# Reviewing an antibody Fv against Phacoides pectinatus hemoglobin-1

An arginine at the end of a helix marks this site on hemoglobin-1 from Phacoides pectinatus, offering both a charged tip and a long stem to pack against. All structures and binding outcomes here are computer predictions, not measurements.

Target: MSLSAAQKDNVKSSWAKASAAWGTAGPEFFMALFDAHDDVFAKFSGLFKGAAKGTVKNTPEMAAQAQSFKGLVSNWVDNLDNAGALEGQCKTFAANHKARGISAGQLEAAFKVLAGFMKSYGGDEGAWTAVAGALMGMIRPNM

Starting Fv: VH: EVQLVESGGGLVQPGGSLRLSCAASGFTISDDLMTWVRQAPGKGLEWVSVIDVRGDTYYADSVKGRFTISRHNSKNTLFLQMNSLRAEDTAVYYCARDIWGIRLDVWGQGTTVTVSS VL: DIQMTQSPSSLSASVGDRVTITCRASQSIFSNLNWYQQKPGKAPKLLIFAASILNTGAPSRFSGSGSGTDFTLTISSLQPEDFATYYCQQSLDATRLTFGQGTKLEIK

Here is the predicted structure of the unmutated complex.
């Protein structure tokens, strides 16, 4: 993976905007993901205790998931120049999602939705796609 | 109502074996991560083992190689096979449902294991 | 492993007091921190998850705060049923759970 300085700057600046509004943006991101990928929503059945998709947006479980994801993405963005730290973070991320029965393909789908979602915050879809590719290169061997 | 009930605890000599059971009701045990946590007399909580949604297992270093976590989906029951027991394994053993690896939202009442000569 | 250290190990307080209990992680766990309450002879009970989200059914006098390495559980006005031992637990690593050593809250 090779991200240009301009791509890294765009990812950092767009994430700063989204993370500042993540109390609203986070649940909206997950709803966009679930709407795009029914198979991904199905994997969240345990988290939401079997609740219907239309009822999950304003739940404590959604708030927790959104908050956790904010932490992970912030950490990746803060470490775009530190491949060793990214590898360690990706190993833990992979282990957790593997434990939940989530596939590498489902994670790729989530990153693709994120790349599109970040356009509303000034994100370049190509830059976010490049970050996702780099992260998946470290995630997939540990799935 | 979601409920977990442990059983199989007892008195055993060092080097012996026990099998603990955790019967689940109100949910399907294979849909969640399931964990064992123990508490020695007068001590804090210590994680023992977890089995994930795919059936892969993970162990605390203190029990690795001696304990085996498993589940029987048709019985909706989690198990902990404990071999080569030591005095330091004396504890109340709890099973708990682990929602997505994020939180232990339901706990059983515990079953007591005493290892003494 | 991620070490979780609680402070104090015990304290005495009166009904109506405001009580704070702290938990420190050996590395950043972001907001991946749970609090449990355990009464003598009983199983632990989840109070707070994700550092600050009150579990369904937990009394509103309980609150959690913090991120990174330093976390606080607060009881705004202590009630008789709150005398218990409190444990923090990191939820960053789903495959290797770790708990704080506990804080025993006793009646004064």
């Amino acid at each position: 993976m090779s991200l240009s300085a301009a791509q890294k700057d765009n990812v950092k600046s767009s994430w700063a905007k989204a993370s500042a509004a993540w109390g609203t943006a986070g649940p909206e991101f997950f709803m966009a993901l679930f709407d795009a990928h029914d198979d991904v929503f199905a994997k969240f059945s345990g988290l939401f205790k079997g609740a219907a998709k239309g009822t999950v947006k304003n739940t404590p479980e959604m708030a927790a998931q959104a908050q956790s994801f904010k932490g992970l993405v912030s950490n990746w963005v803060d470490n775009l120049d530190n491949a060793g730290a990214l590898e360690g973070q990706c190993k833990t991320f992979a282990a957790n999602h593997k434990a939940r029965g989530i596939s590498a393909g489902q994670l790729e789908a989530a990153f693709k939705v994120l790349a599109g979602f970040m356009k509303s915050y000034g994100g370049d879809e190509g830059a976010w796609t490049a970050v996702a590719g780099a992260l998946m290169g470290m995630i997939r061997p540990n799935m | 109502e979601v409920q977990l009930v442990e059983s199989g605890g007892g008195l055993v000599q060092p080097g012996g074996s026990l099998r603990l059971s955790c019967a689940a009701s109100g949910f399907t045990i294979s849909d969640d991560l399931m964990t064992w946590v123990r508490q020695a007399p007068g001590k804090g909580l210590e994680w023992v083992s977890v089995i994930d949604v795919r059936g892969d297992t993970y162990y605390a270093d203190s029990v690795k190689g001696r304990f085996t976590i498993s589940r029987h989906n048709s019985k909706n029951t989690l198990f902990l096979q404990m071999n080569s027991l030591r005095a330091e394994d004396t504890a109340v053993y709890y099973c708990a449902r682990d929602i997505w690896g994020i939180r232990l939202d339901v706990w059983g009442q515990g079953t007591t294991v005493t290892v003494s000569s | 492993d991620i070490q979780m250290t609680q402070s104090p190990s015990s304290l005495s307080a009166s009904v109506g007091d405001r009580v704070t209990i702290t938990c420190r992680a050996s590395q950043s766990i972001f907001s991946n921190l749970n609090w449990y309450q355990q009464k003598p002879g009983k199983a632990p009970k989840l109070l707070i998850f994700a550092a600050s989200i009150l579990n369904t059914g937990a009394p509103s006098r309980f609150s959690g705060s913090g991120s990174g390495t330093d976390f606080t559980l607060t009881i705004s006005s202590l009630q008789p049923e709150d005398f218990a031992t409190y444990y923090c637990q990191q939820s960053l690593d789903a495959t290797r759970l770790t708990f704080g050593q506990g804080t025993k809250l006793e009646i004064k």

Numbering is sequential along each chain. Binder residues are labelled heavy or light; all others belong to the target.

Initially, the heavy chain meets that arginine, Arg100, its neighbours Lys98 and Ala99, and the hydrophobic Phe44 and Leu47. The light chain reaches Asn96 and the helical surface from Pro60 to Asn75. Each variant is made from the baseline, the best design so far, and compared with it.

## 1. Heavy Asp52Trp and Trp100Gln

Heavy Asp52 rests on Ala99. Heavy Trp100, in CDR-H3, lies against Phe44, Leu47, Gln65 and Arg100 and hydrogen-bonds to the Lys43 backbone. The variant comes out far behind in the prediction and is dropped. No reliable pose emerges; losing the indole or crowding Ala99 could be responsible.

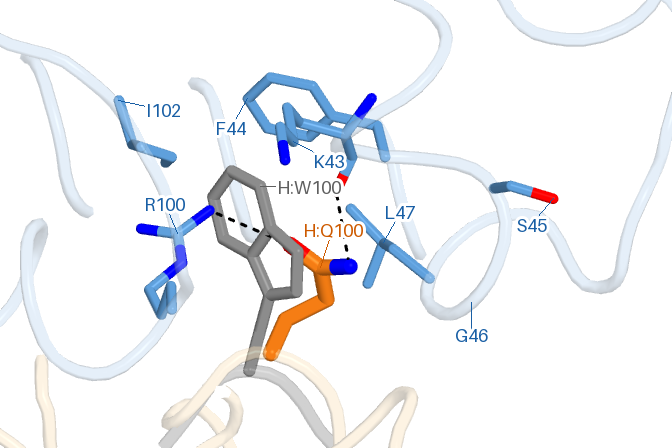
Heavy Trp100Gln near Phe44, Leu47 and Arg100, with the old side chain gray, the new orange and target residues blue. Only one of the repeated predictions is pictured each time, with dashes for its possible hydrogen bonds; the discussion ignores those that don't recur across predictions.

## 2. Heavy Trp100Phe and light Asn32Leu

Heavy Trp100 bridges Leu47 and Arg100, while light Asn32 grazes Ser68. This pair is far inferior by the score, so the baseline stands. The complex cannot be placed confidently. Phenylalanine lacks tryptophan's reach and hydrogen-bond donor, though the light substitution may also contribute.

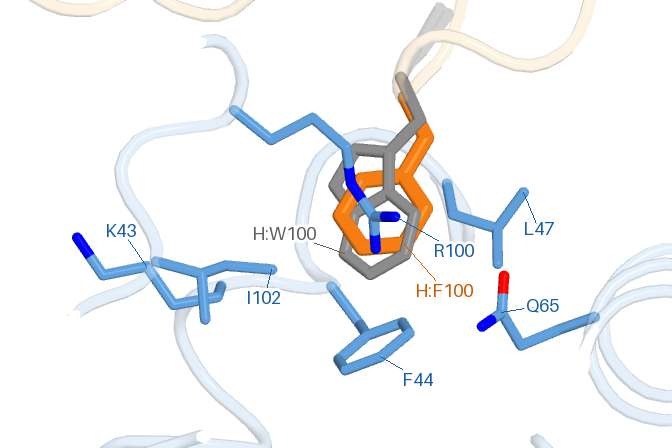
Heavy Trp100Phe among Lys43, Phe44, Leu47 and Arg100.

## 3. Light Ser31Asp and Ala50Ser

Light Ser31 has no lasting contact, and light Ala50 skims Ala64. Predicted binding is about level, and neither substitution is kept. Both new side chains only brush the helix, apparently adding little, while packing on Gln65 and Gly71 lapses elsewhere.

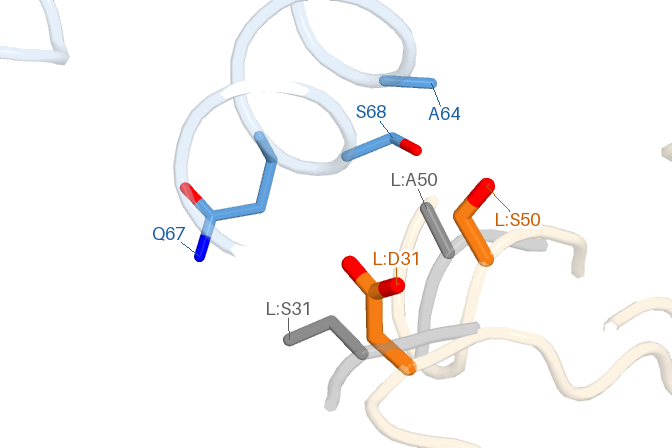
Light Ser31Asp and Ala50Ser beside Ala64, Gln67 and Ser68.

## 4. Light Ser31Gly and Ile53Pro

Light Ser31 is unengaged, whereas light Ile53, in CDR-L2, covers Pro60 and Ala64. The prediction hardly moves, leaving the baseline in place. Glycine makes no steady contact and proline just reaches Ala64, suggesting that the isoleucine's packing contributes little.

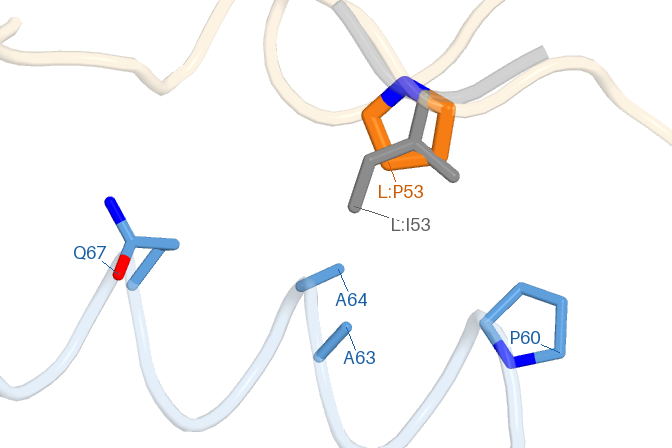
Light Ile53Pro near Pro60 and Ala64.

## 5. Heavy Leu33Tyr and Trp100Leu

Heavy Leu33 sits on Ala99, and heavy Trp100 on the Phe44 and Leu47 patch. Replacing both is predicted to diminish binding sharply, and the variant is discarded. Again there is no dependable pose. Tryptophan loss is common to all three steep declines, making it the likely cause, although it is never tested alone.

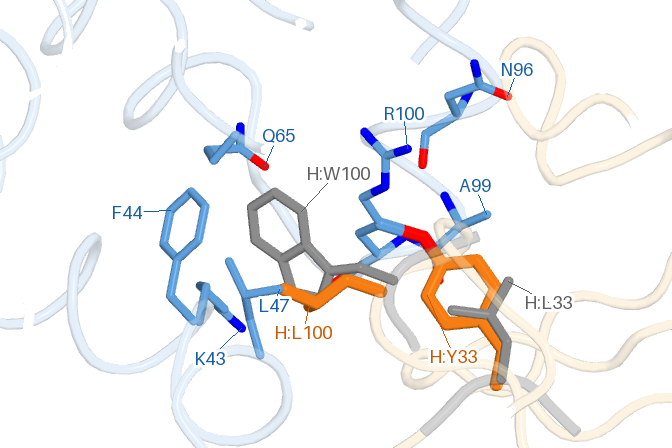
Heavy Trp100Leu and Leu33Tyr with Phe44, Leu47, Ala99 and Arg100.

## 6. Light Ser52Asn and Ile53Phe

Light Ser52 lacks a steady partner, while light Ile53 leans on Pro60 and Ala64. The variant comes out far ahead in the prediction and becomes the baseline. Phenylalanine extends the packing to Ala63 and Gln67, and asparagine grazes Gln67. Light Ala50 gains a backbone hydrogen bond to Gln67 and heavy Ile102 meets Leu47, though light Phe30 loses its packing on Gly71. A broad ring plausibly suits the flat helix face left by two alanines, but the substitutions are not separated.

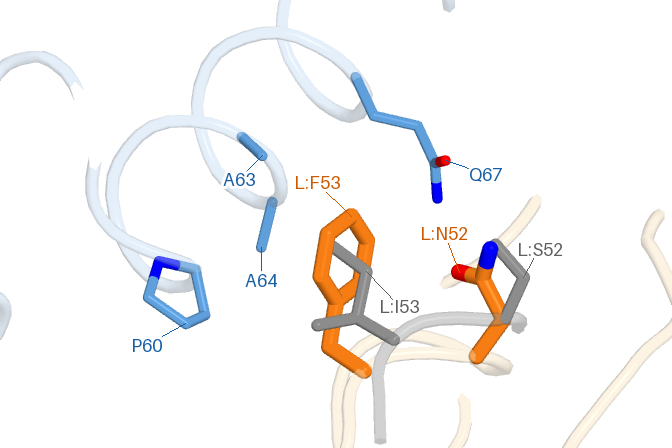
Light Ile53Phe and Ser52Asn by Pro60, Ala63, Ala64 and Gln67.

## 7. Heavy Ile102Asp and light Asp93Ile

Heavy Ile102 contacts Leu47; light Asp93, in CDR-L3, brushes Asn96. Superior by the score, this pair is carried forward. The new aspartate has no steady contact, and the new isoleucine skims Thr92 and Asn96. Heavy Trp100 switches its hydrogen bond from Lys43 to Gln65, light Ala94 settles against Asn96, and light Phe49 loses its packing on Pro60. The benefit may therefore come indirectly, through loop repositioning.

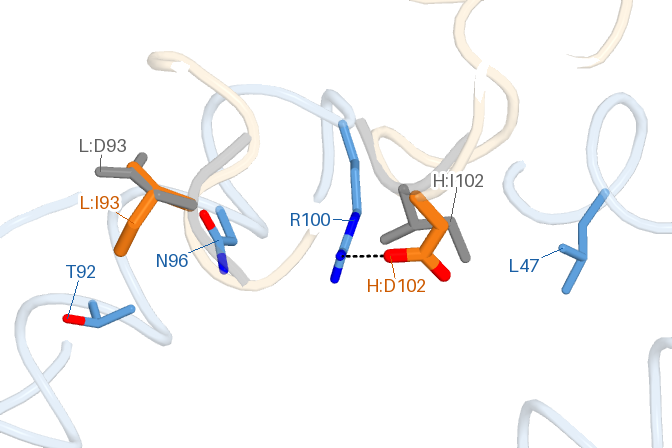
Heavy Ile102Asp and light Asp93Ile with Leu47, Thr92 and Asn96.

## 8. Heavy Val53Tyr and light Ala94His

Heavy Val53 pairs backbones with Ala99 and rests against Arg100 and Gly101. Light Ala94 holds Asn96 through packing and a backbone hydrogen bond. The variant falls behind in the prediction and is set aside. Those contacts persist and histidine adds a hydrogen bond to Arg100, so the contacts do not explain the decline.

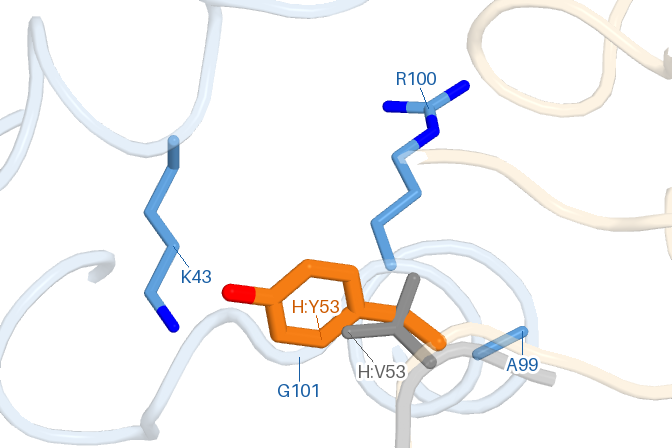
Heavy Val53Tyr beside Ala99, Arg100 and Gly101.

## 9. Light Phe30Leu and Ser31Thr

In CDR-L1, light Phe30 lies on Asn75 and light Ser31 now grazes Gln67. These substitutions are predicted to boost binding, and both join the baseline. Leucine only brushes Gly71 and Asn75, but threonine hydrogen-bonds to Gln67 and packs against it. Its hydroxyl and methyl plausibly complement glutamine's amide and stem, though leucine may share the credit.

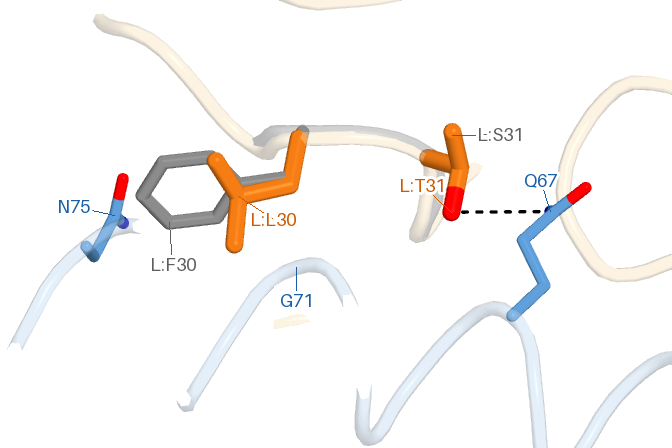
Light Phe30Leu and Ser31Thr along Gln67, Gly71 and Asn75.

## 10. Light Asn32Lys and Ala94Ile

Light Asn32 skims Ser68, and light Ala94 engages Asn96. By the score the variant is about equal, so it is not adopted. Lysine hydrogen-bonds to Ser68, and isoleucine extends onto Ala99 and Arg100. Repulsion between the lysine and nearby Arg100 may cancel those gains.

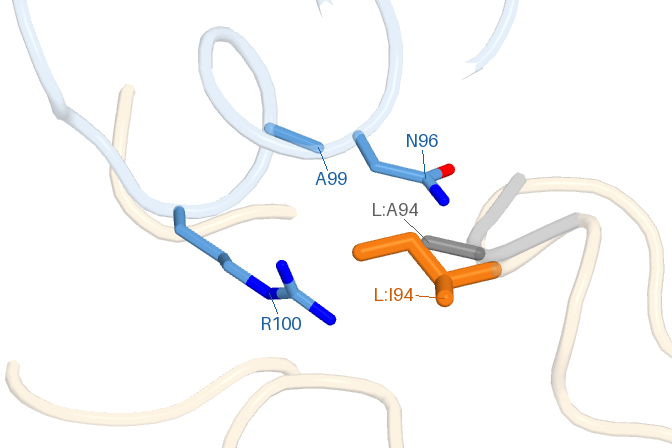
Light Ala94Ile near Asn96, Ala99 and Arg100.

## 11. Heavy Asp52Asn and Arg54Asn

In CDR-H2, heavy Asp52 touches Ala99, and heavy Arg54 lies along Lys98 and Gly101. Predicted binding holds steady, as does the baseline. Heavy Asn52 hydrogen-bonds to the Lys98 and Ala99 backbones, and heavy Asn54 to Lys43 and the Gly101 backbone. However, heavy Val53 loses its Ala99 bond and Arg100 packing, and heavy Leu33 slips off Ala99, suggesting an even exchange.

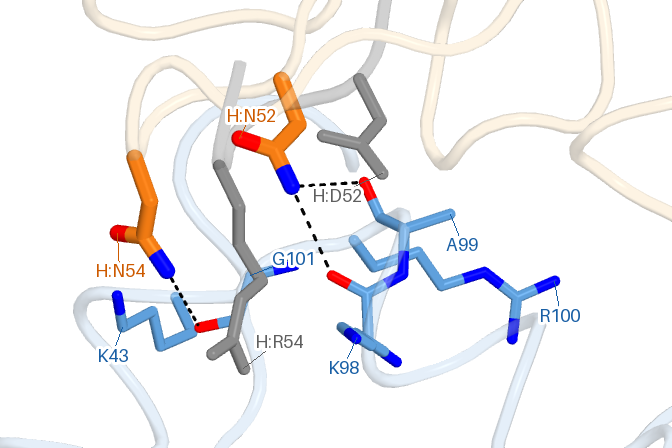
Heavy Arg54Asn and Asp52Asn with Lys43, Lys98, Ala99 and Gly101.

## 12. Light Leu30Lys and Ala94Thr

Light Leu30 just reaches Gly71 and Asn75, while light Ala94 sits on Asn96. The pair is inferior by the score and goes no further. Lysine grazes Leu72 and Asn75, and threonine adds a hydrogen bond to Asn96. An unpartnered charge near the helix could be costly, but the contacts give no clear cause.

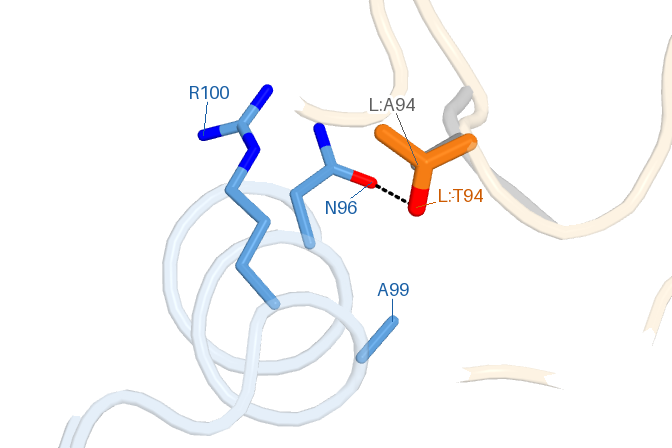
Light Ala94Thr beside Asn96, Ala99 and Arg100.

## 13. Heavy Leu33Phe and Asp56Glu

Heavy Leu33 now covers Ala99 and Arg100; heavy Asp56 brushes Lys98. The prediction is essentially a tie, and the baseline remains. Phenylalanine keeps the same partners, so its bulk seems to add little, and glutamate finds none. Heavy Trp100 bonds to Lys43 again instead of Gln65, while packing on Gly46 and Gly101 thins.

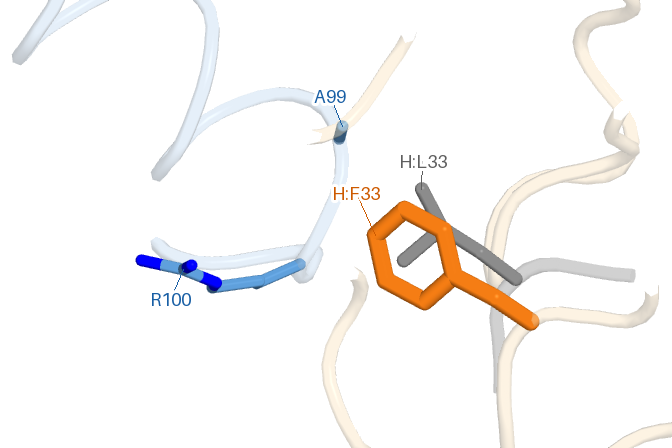
Heavy Leu33Phe next to Ala99 and Arg100.

## 14. Light Asn32His and Ala94Thr

Light Asn32 borders Ser68, and light Ala94 contacts Asn96. This variant comes out level in the prediction and is not retained. Histidine hydrogen-bonds to Ser68 and threonine to Asn96, perhaps merely replacing bonds to water. Since threonine is tolerated here, light Lys30 becomes the likelier liability in variant 12.

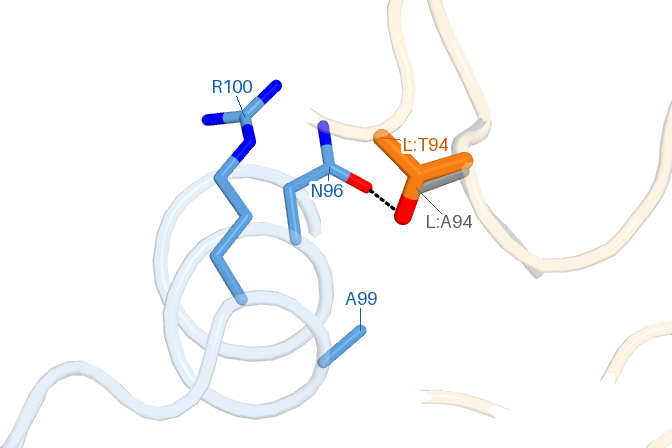
Light Ala94Thr with Asn96, Ala99 and Arg100.

## 15. Heavy Arg103Ile and light Ala50Leu

Heavy Arg103 grazes Leu47 and Glu61, and light Ala50 makes a backbone hydrogen bond to Gln67. The changes are predicted to diminish binding and are dropped. Isoleucine has no lasting contact, while leucine keeps the bond and presses on Ala64. Heavy Trp100 loses its Leu47 packing and Gln65 bond, and light Thr31 its Gln67 bond. Added bulk may shift the Fv, or an attraction to Glu61 may be missed.

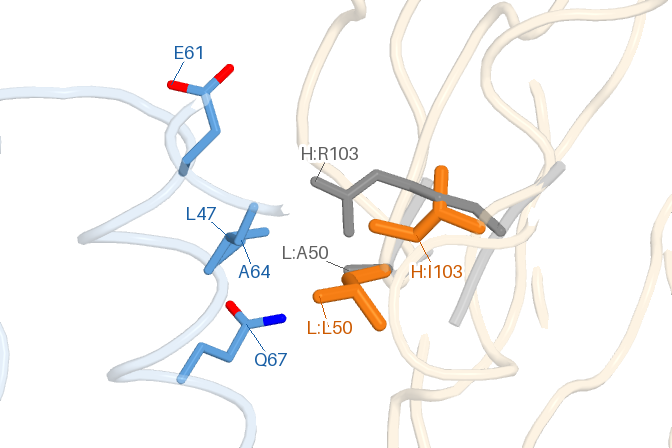
Light Ala50Leu and heavy Arg103Ile near Leu47, Glu61, Ala64 and Gln67.

## 16. Heavy Leu33Phe and Arg54Ser

Heavy Leu33 rests on Ala99 and Arg100, and heavy Arg54 on Lys98 and Gly101. With predicted binding little changed, the baseline stays. Phenylalanine preserves its contacts, serine only skims the target, and the surroundings rearrange much as in variant 13. The arginine seems dispensable, perhaps because its packing comes with repulsion from Lys98.

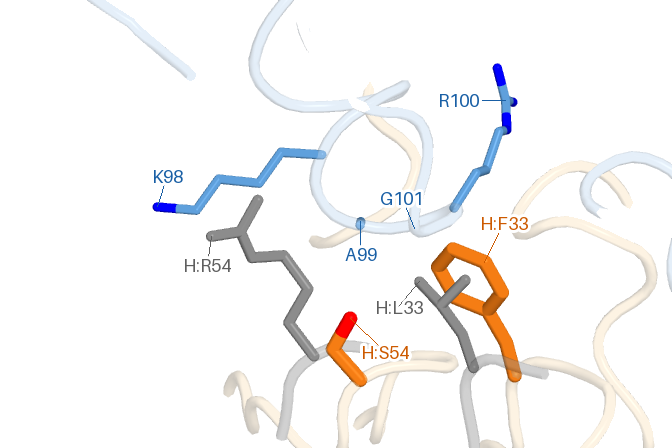
Heavy Arg54Ser and Leu33Phe around Lys98, Ala99, Arg100 and Gly101.

## The final design and what the target wants

Variant 9 is the best overall, far ahead of the start in the prediction and with a confidently modelled interface. It carries heavy Ile102Asp and light Phe30Leu, Ser31Thr, Ser52Asn, Ile53Phe and Asp93Ile.

Final Fv: VH: EVQLVESGGGLVQPGGSLRLSCAASGFTISDDLMTWVRQAPGKGLEWVSVIDVRGDTYYADSVKGRFTISRHNSKNTLFLQMNSLRAEDTAVYYCARDIWGDRLDVWGQGTTVTVSS VL: DIQMTQSPSSLSASVGDRVTITCRASQSILTNLNWYQQKPGKAPKLLIFAANFLNTGAPSRFSGSGSGTDFTLTISSLQPEDFATYYCQQSLIATRLTFGQGTKLEIK

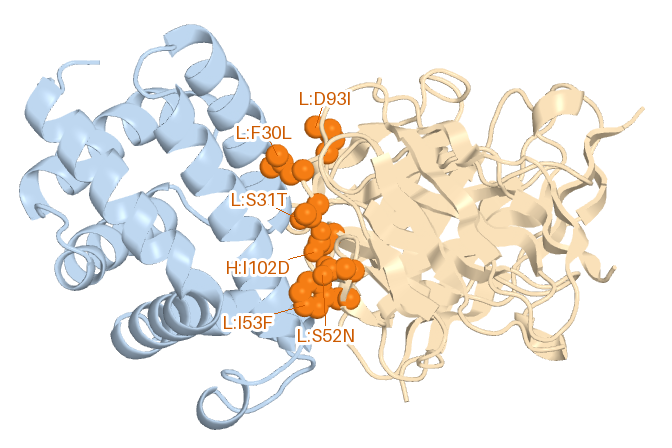
The final complex, with the target pale blue, the binder pale orange and side chains that differ from the start as orange spheres.

Substitutions come in pairs throughout, so individual preferences are inferred. The predictions favor heavy Trp100 as a large aromatic anchor with a hydrogen-bond donor, set among the target's Phe44, Leu47, Arg100 and Ile102. They also favor an aromatic ring at light position 53, over Ala63 and Ala64, and a compact hydrogen-bonding residue such as light Thr31 against Gln67. Heavy Val53 and light Ala50, Leu92 and Ala94 complete the interface with backbone hydrogen bonds to Ala99, Gln67 and Asn96.

The predictions argue against replacing the tryptophan and, more tentatively, against lysine at light position 30, histidine at light 94, extra bulk at heavy 53 or light 50, and loss of heavy Arg103. Additional hydrogen bonds to Ser68, Asn96 or the Lys98 backbone bring no evident predicted gain.